# Recognition of SsgA by an antibody Fv

The surface of the actinomycete sporulation protein SsgA covered by this antibody Fv was made up of helical segments and neighbouring loops, with hydrophobic side chains set among many acidic ones. The heavy variable domain (VH) supplied most of the contacts, and the light domain (VL) added a few.

Target sequence: MTELIYPATAVLNGQHRVPVSLIYDPADPWAVTLAVGARLWLFARDLLASGVYEPAGHGDVQVRPDTGGAVDAVLVSLSSPSGTAELALPRGTVEALLDAADALVPAGHEEIDWDTEWSHLTEGPAAA

Starting design: VH: QVELVQSGAEVKKPGESLKISCKGSGYSAKRMDIGWVRQAPGKGLEWMGIISLKSGSTRYSPSFQGQVTISADKSISTAYLQWSSLKASDTAMYYCATFNEINRAFRYWGQGTLVTVSS VL: DIALTQPASVSGSPGQSITISCTGTSSDVGKLVGFSWYQQHPGKAPKLMIYDVSKRASGVSNRFSGSKSGNTASLTISGLQAEDEADYYCSSYAKSLRLIVFGGGTKLTVL

Structure prediction before any mutation:
Amino acid sequence: MTELIYPATAVLNGQHRVPVSLIYDPADPWAVTLAVGARLWLFARDLLASGVYEPAGHGDVQVRPDTGGAVDAVLVSLSSPSGTAELALPRGTVEALLDAADALVPAGHEEIDWDTEWSHLTEGPAAA
Amino acid sequence: QVELVQSGAEVKKPGESLKISCKGSGYSAKRMDIGWVRQAPGKGLEWMGIISLKSGSTRYSPSFQGQVTISADKSISTAYLQWSSLKASDTAMYYCATFNEINRAFRYWGQGTLVTVSS
Amino acid sequence: DIALTQPASVSGSPGQSITISCTGTSSDVGKLVGFSWYQQHPGKAPKLMIYDVSKRASGVSNRFSGSKSGNTASLTISGLQAEDEADYYCSSYAKSLRLIVFGGGTKLTVL
């Protein structure tokens, strides 16, 4: 199974342009990975799919459409004990990843306990 | 900003067919999950079902399975609610609303479509 | 067999606090997740007030708060105002059945 990688430029905290990638692996079909530099954030595919049209999320990752900033952005808020960050992702890139994921593994009505599955997500270690 | 605009009020006779619509607009409108909610005159809210505009997949309340058809046209970001043969008991206000499986809530609501079925 | 029970009516005076309850049946303990609350004024569409038990929707006054104990969710409205007079519905998700359920509604009267 070949993973899909969608590189983009995001805006970090409304200030800094940073390179990111959205990654989808069909072997883990209900999750997506956001790579920000050396850090990896794993979260629910359905969280991203919902957050593109209205605010969604309960925990350390929240997704919402950007209604007041740059045109056609999706905002991803990341929280940890060490701090918070917000990334503005290009909507076109997010939509493209979701469309491609839906084509490989159709968006499911799978019963997933998002609170349990994603409450244990932590940022990955820096890649060496 | 998300908006849901529903088709206009309907006055029908028992036995007639009807298809009402709910058109979504706003960011990523083609990806919305849309729920249909009934409110009979003077009564509470009843969930009828949900459709994904993107995939066309549906889920019905057991009370409404086989009683109505929920469908979508993703090219125009529109959900539909359809009866093949209306009954007087179908007289109600029908709302559509966006649904979010993560939050498990109906966030943005249409204005409602009043359906009156009488002889 | 999934149901949410609300009182038919509650009342309060301007400035008081009131609480509206929403209880799943005892057979549904552990089945219901994600309580939400909707306000409906006469002739208007419902408006989302609270989702995920206690999170306020954007633009909702902090006078509205939500909580849960067991299978009973509660909506508390502090500092009652005349415009709070409306019908209030709770809703929840029956996880194993993937069904959405609404409570029967509570009419709030501000005296």

All structures were computed, and the effect of each swap was judged from the predicted interface, not measured. Antibody residues carry the prefix VH or VL and are numbered sequentially along each chain, while residues without a prefix belong to SsgA. Each design was made from, and compared with, the best one so far, called the parent sequence.

## 1. VH S28W

With VH S28W, the modelled interface deteriorated sharply, and the swap was dropped. The serine, in CDR-H1, had rested against V52 and formed hydrogen bonds with R91 and E95. The tryptophan design could not be placed reliably on the target, which suggested that a bulky indole had no room among these helical residues.

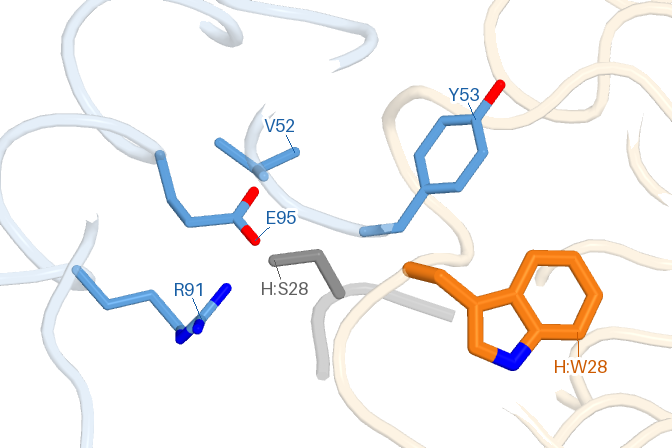
VH S28W overlaid on the parent pose near target V52, R91 and E95, with the old side chain gray, the new one orange and target residues blue. These views use one predicted model apiece and draw its polar contacts as dashes; only those that persist from model to model count as bonds in the text.

## 2. VH R31E

The charge reversal VH R31E was predicted to be very harmful. This CDR-H1 arginine had touched V52, E95 and L98, hydrogen-bonded to the E95 backbone, and formed salt bridges with E95, D99 and D102. Glutamate gave no dependable pose, probably because the same acidic cluster repelled it. The parent sequence was retained.

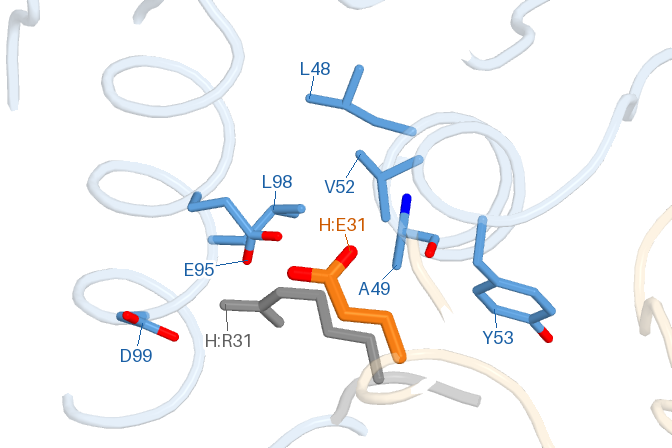
VH R31E overlaid on the parent pose beside target V52, E95, L98 and D99.

## 3. VH R107L

VH R107L, in CDR-H3, caused a large deterioration of the modelled interface and was set aside. Arginine had lain against the target loop at E54 and P55, whereas the leucine design had no well-defined placement. A short, branched, neutral side chain may have lacked both the reach and the charge to suit that acidic loop.

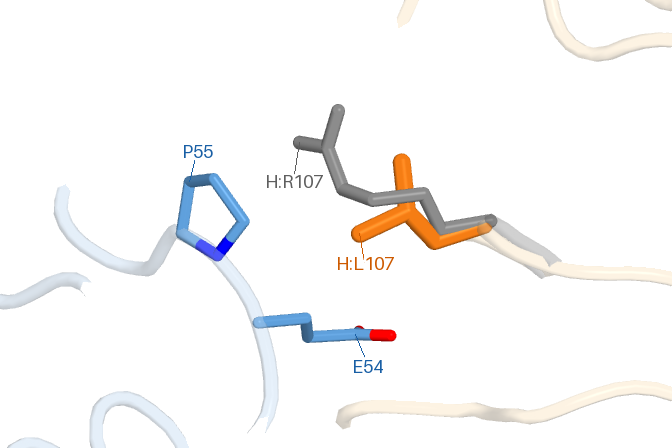
VH R107L superimposed on the parent pose, with target E54 and P55.

## 4. VH K54R

The modelled interface improved with VH K54R in CDR-H2. Lysine had formed a salt bridge with D99; arginine paired instead with D46 and D102 and leaned on A49, although it also approached the positive charge of R45. Its longer reach and broad guanidinium group plausibly let it span the acidic residues, outweighing that repulsion.

Elsewhere, VH S55 met A107 and VH N103 met A56, while VH R31 lost contact with V52. This design became the parent sequence.

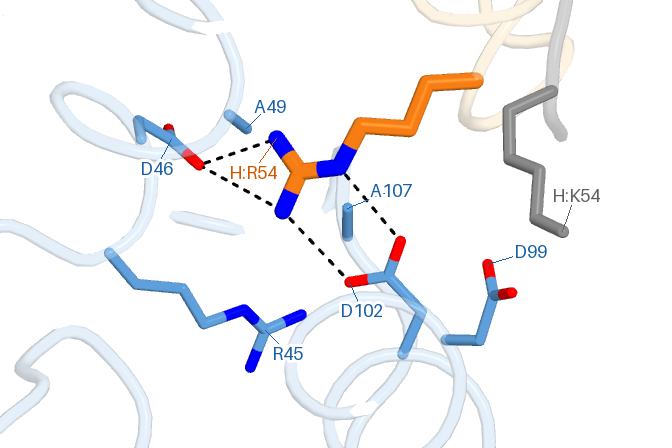
VH K54R among target R45, D46, A49, D99 and D102.

## 5. VH N103M

VH N103M was predicted to do substantial harm, so asparagine stayed. In the parent sequence, this CDR-H3 residue touched A56 and hydrogen-bonded to the backbone of G57. No trustworthy pose emerged with methionine, whose largely nonpolar side chain was presumably a poor substitute for an amide facing exposed backbone.

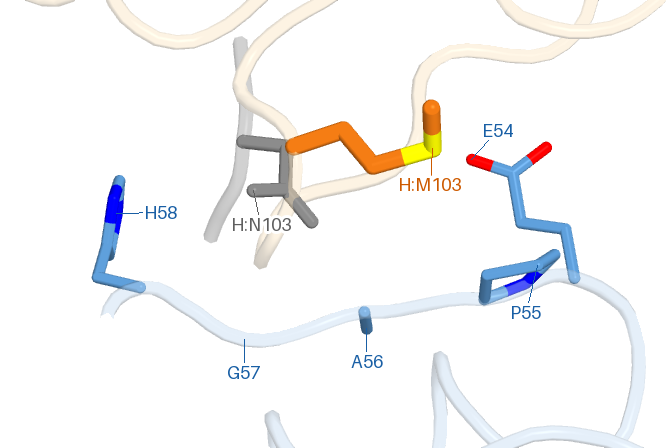
VH N103M overlaid on the parent pose along the target loop from E54 to H58.

## 6. VH Y108W

The aromatic swap VH Y108W left the modelled interface about as good as before and was not adopted. Tyrosine, at the end of CDR-H3, had sat against E54, which tryptophan only grazed. VH R31 meanwhile gained contact with E95. Either the tyrosine contact contributed little, or the small changes offset each other.

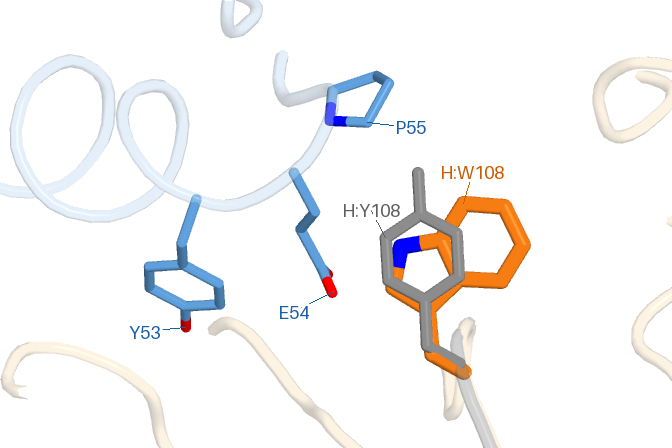
VH Y108W beside target Y53, E54 and P55.

## 7. VH F99K

A steep deterioration of the modelled interface followed VH F99K, and the swap was discarded. This CDR-H3 phenylalanine had used its own backbone to hydrogen-bond with Y53. Lysine offers the same backbone groups, yet the design could not be positioned with confidence. The contacts did not explain this; an effect of the added positive charge on the shape of CDR-H3 was one possibility.

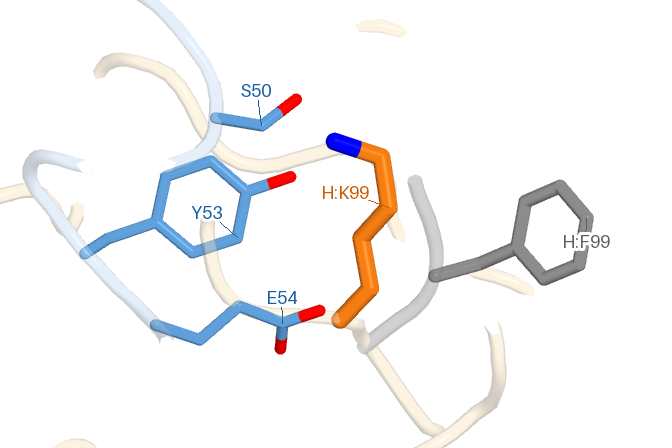
VH F99K superimposed on the parent pose near target S50, Y53 and E54.

## 8. VH R31Y

VH R31Y was predicted to be helpful and joined VH K54R in the parent sequence. Just before the swap, arginine touched Y53 and L98, hydrogen-bonded to the E95 backbone and formed salt bridges with E95 and D99. Tyrosine settled against V52, Y53 and E95 and made a hydrogen bond to D99, while VL K55 lost its packing against H58.

The salt bridges were therefore dispensable in the model. A ring covering the hydrophobic patch, tipped with a hydroxyl for the nearby carboxylate, apparently suited this mixed surface better.

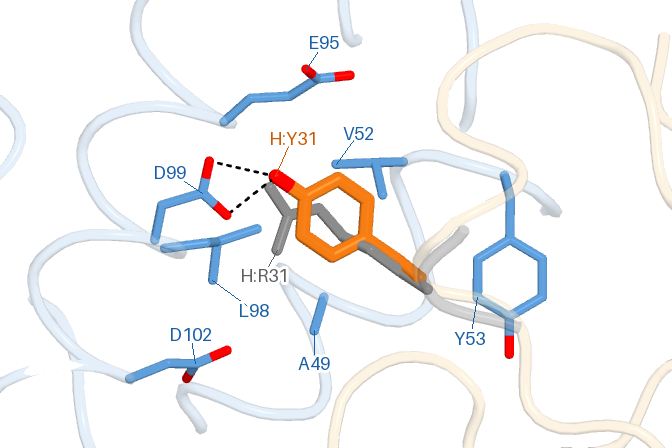
VH R31Y with target V52, Y53, E95, L98 and D99.

## 9. VL K95R

In CDR-L3, VL K95R was predicted to be harmless but offered no advantage, and lysine was kept. Both side chains formed salt bridges with D113 and D115. Arginine gave up the close packing against D115, while VH I102 gained contact with W114. Positive charge seemed to serve here in either form.

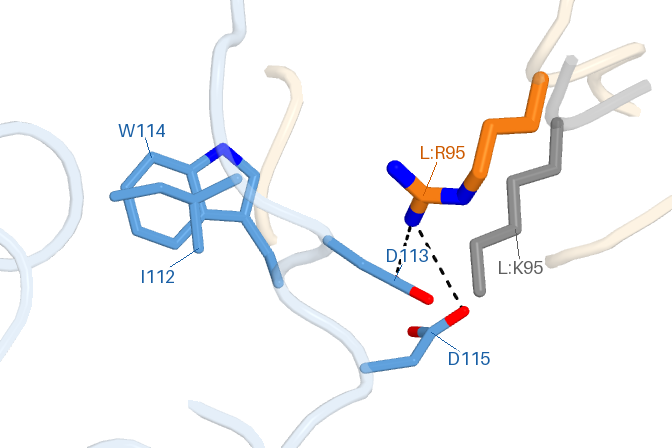
VL K95R near target D113, W114 and D115.

## 10. VL D52Q

The modelled interface held level with VL D52Q in CDR-L2. Aspartate had both touched H58 and hydrogen-bonded to it, and glutamine preserved only the touch. In CDR-H3, VH N100 gained a hydrogen bond to Y53, VH I102 met S50, and VH N103 traded its bond to the G57 backbone for one to E54. These gains and losses may have balanced. The parent sequence stayed as it was.

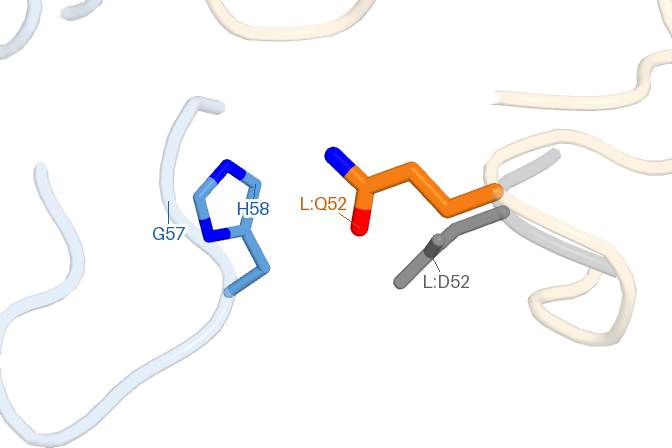
VL D52Q beside target G57 and H58.

## 11. VH S28N

VH S28N was predicted to be strongly harmful and was not carried forward. Asparagine lay against V52 and Y53 and hydrogen-bonded to the V52 backbone, but the serine's bonds to R91 and E95 disappeared. VH N100 gained a hydrogen bond to Y53 and lost contact with S50, while VH N103 bonded to E54.

The new contacts did not rescue the design. Taken with the tryptophan result, this suggested a tight site where even a modest increase in size disturbed the fit.

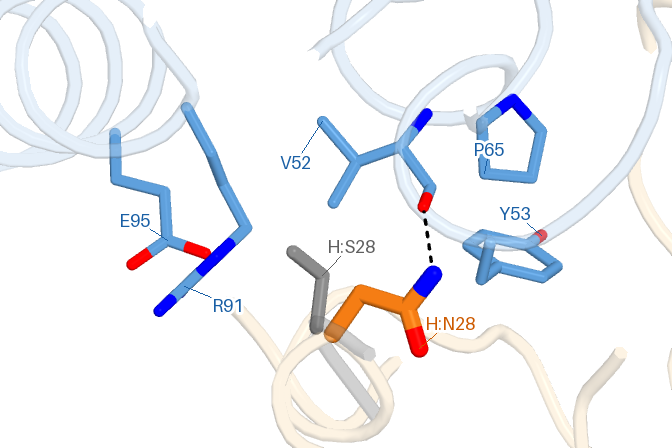
VH S28N among target V52, Y53, R91 and E95.

## 12. VH Y31I

The modelled interface deteriorated greatly with VH Y31I, so tyrosine remained. It had covered V52, Y53 and E95 and hydrogen-bonded to D99, whereas isoleucine yielded no reliable arrangement of the complex. Hydrophobicity alone appeared insufficient. Tyrosine and arginine both have a long reach and can donate hydrogen bonds to acidic partners, a combination that isoleucine and glutamate lack.

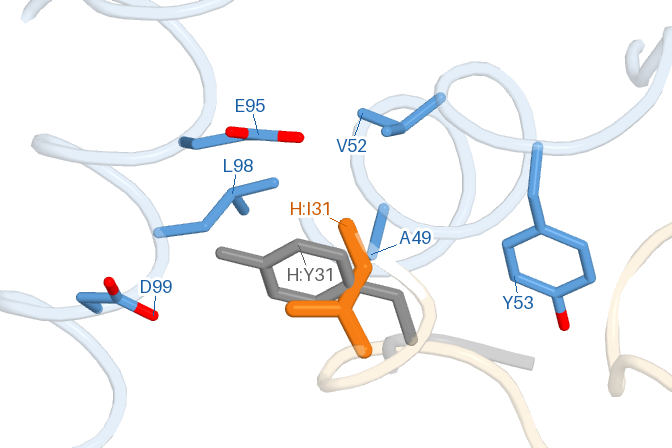
VH Y31I overlaid on the parent pose near target V52, Y53, E95 and D99.

## 13. VH S28G

Removing a side chain through VH S28G improved the modelled interface, and the swap entered the parent sequence. Serine had touched V52 and hydrogen-bonded to R91 and E95. Glycine merely brushed these residues and Y53, so the contacts alone did not account for the gain.

A steric reading fitted all the variants at this position: tryptophan and asparagine fared far worse than serine, and glycine fared better. Extra clearance, or greater backbone freedom in CDR-H1, may have been worth more than the hydrogen bonds.

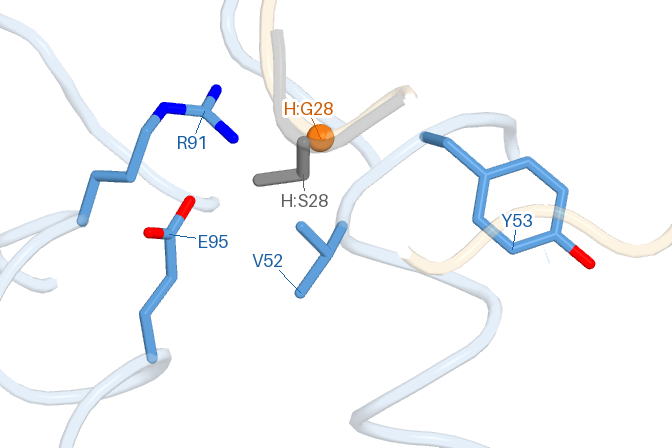
VH S28G with target V52, Y53, R91 and E95.

## 14. VH R107K

VH R107K was predicted to be harmful, and arginine was retained. Lysine still lay against E54 and P55; in addition, VH N103 bonded to the P55 backbone and VL D52 packed against H58. These contacts gave no clear reason for the decline. Since leucine had cost more, positive charge probably supplied part of arginine's value, and its length or flat guanidinium group the rest.

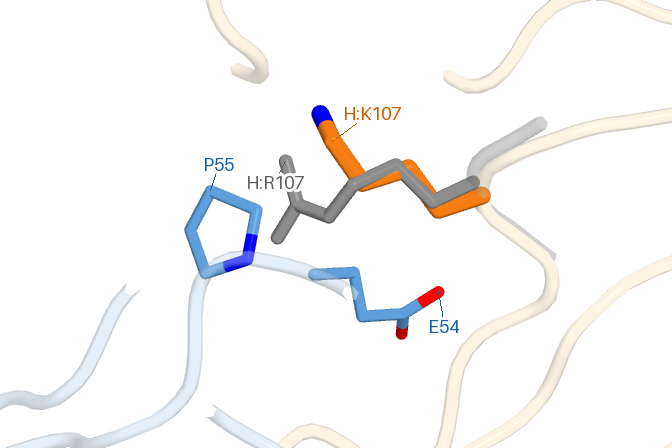
VH R107K beside target E54 and P55.

## 15. VH F99E

VH F99E was predicted to be essentially neutral and was not taken up. Glutamate preserved the hydrogen bond from its backbone to Y53. VH K30 gained a salt bridge with D99 and VH I102 touched H58, but VH E101 came near the like-charged D46 and VH R104 lost its salt bridge with D115. The aromatic ring thus seemed unnecessary, and the earlier lysine result more likely reflected what lysine introduced, perhaps its charge.

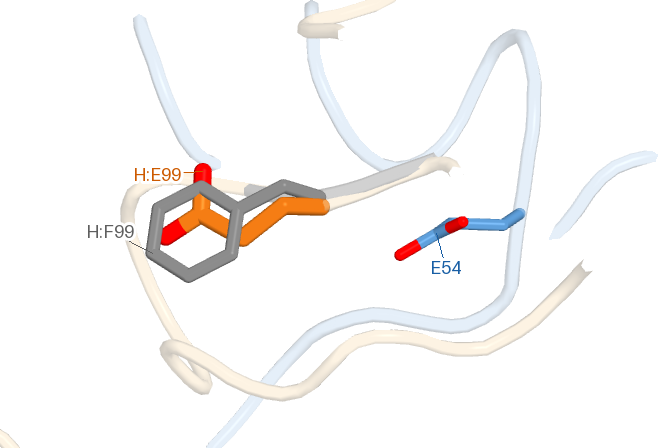
VH F99E near target E54.

## The final design and the preferences of the SsgA surface

The best design carried VH S28G + VH R31Y + VH K54R. Its modelled interface was greatly improved over the start and was predicted with confidence.

Final design: VH: QVELVQSGAEVKKPGESLKISCKGSGYGAKYMDIGWVRQAPGKGLEWMGIISLRSGSTRYSPSFQGQVTISADKSISTAYLQWSSLKASDTAMYYCATFNEINRAFRYWGQGTLVTVSS VL: DIALTQPASVSGSPGQSITISCTGTSSDVGKLVGFSWYQQHPGKAPKLMIYDVSKRASGVSNRFSGSKSGNTASLTISGLQAEDEADYYCSSYAKSLRLIVFGGGTKLTVL

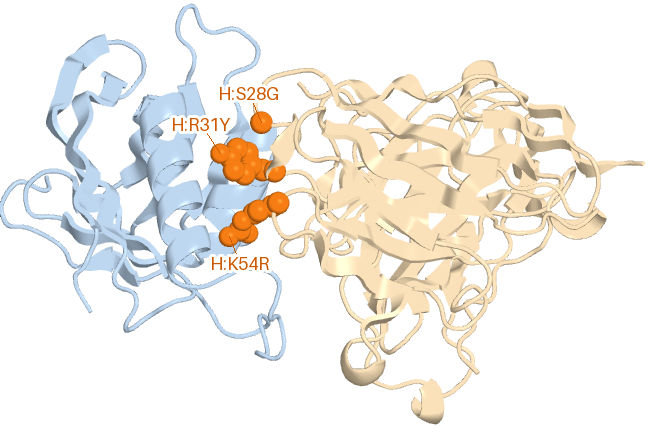
The whole final complex, with SsgA pale blue, the Fv pale orange and side chains that differ from the start as orange spheres.

The predictions favored a binder centred on the target stretch from V52 to H58. VH Y31 and VH M32 lay against Y53, the backbones of VH D33 and VH F99 hydrogen-bonded to it, and VH T98 and VH N100 bonded to E54. VH I102 covered D46, L47 and G57. Along this stretch, the preferred side chains were a polar amide at VH 103, facing the target backbone, and arginine at VH 107, over E54 and P55.

On the helices, the models favored glycine at VH 28, tyrosine at VH 31 to combine packing with a hydrogen bond to D99, and arginine at VH 54 to bridge D46 and D102. Either lysine or arginine served at VL 95 opposite D113 and D115, and VH 108 and VL 52 tolerated the related residues tried.

The predictions argued against side chains larger than serine at VH 28, acidic or short aliphatic ones at VH 31, lysine at VH 99, a nonpolar residue at VH 103, and leucine or even lysine at VH 107.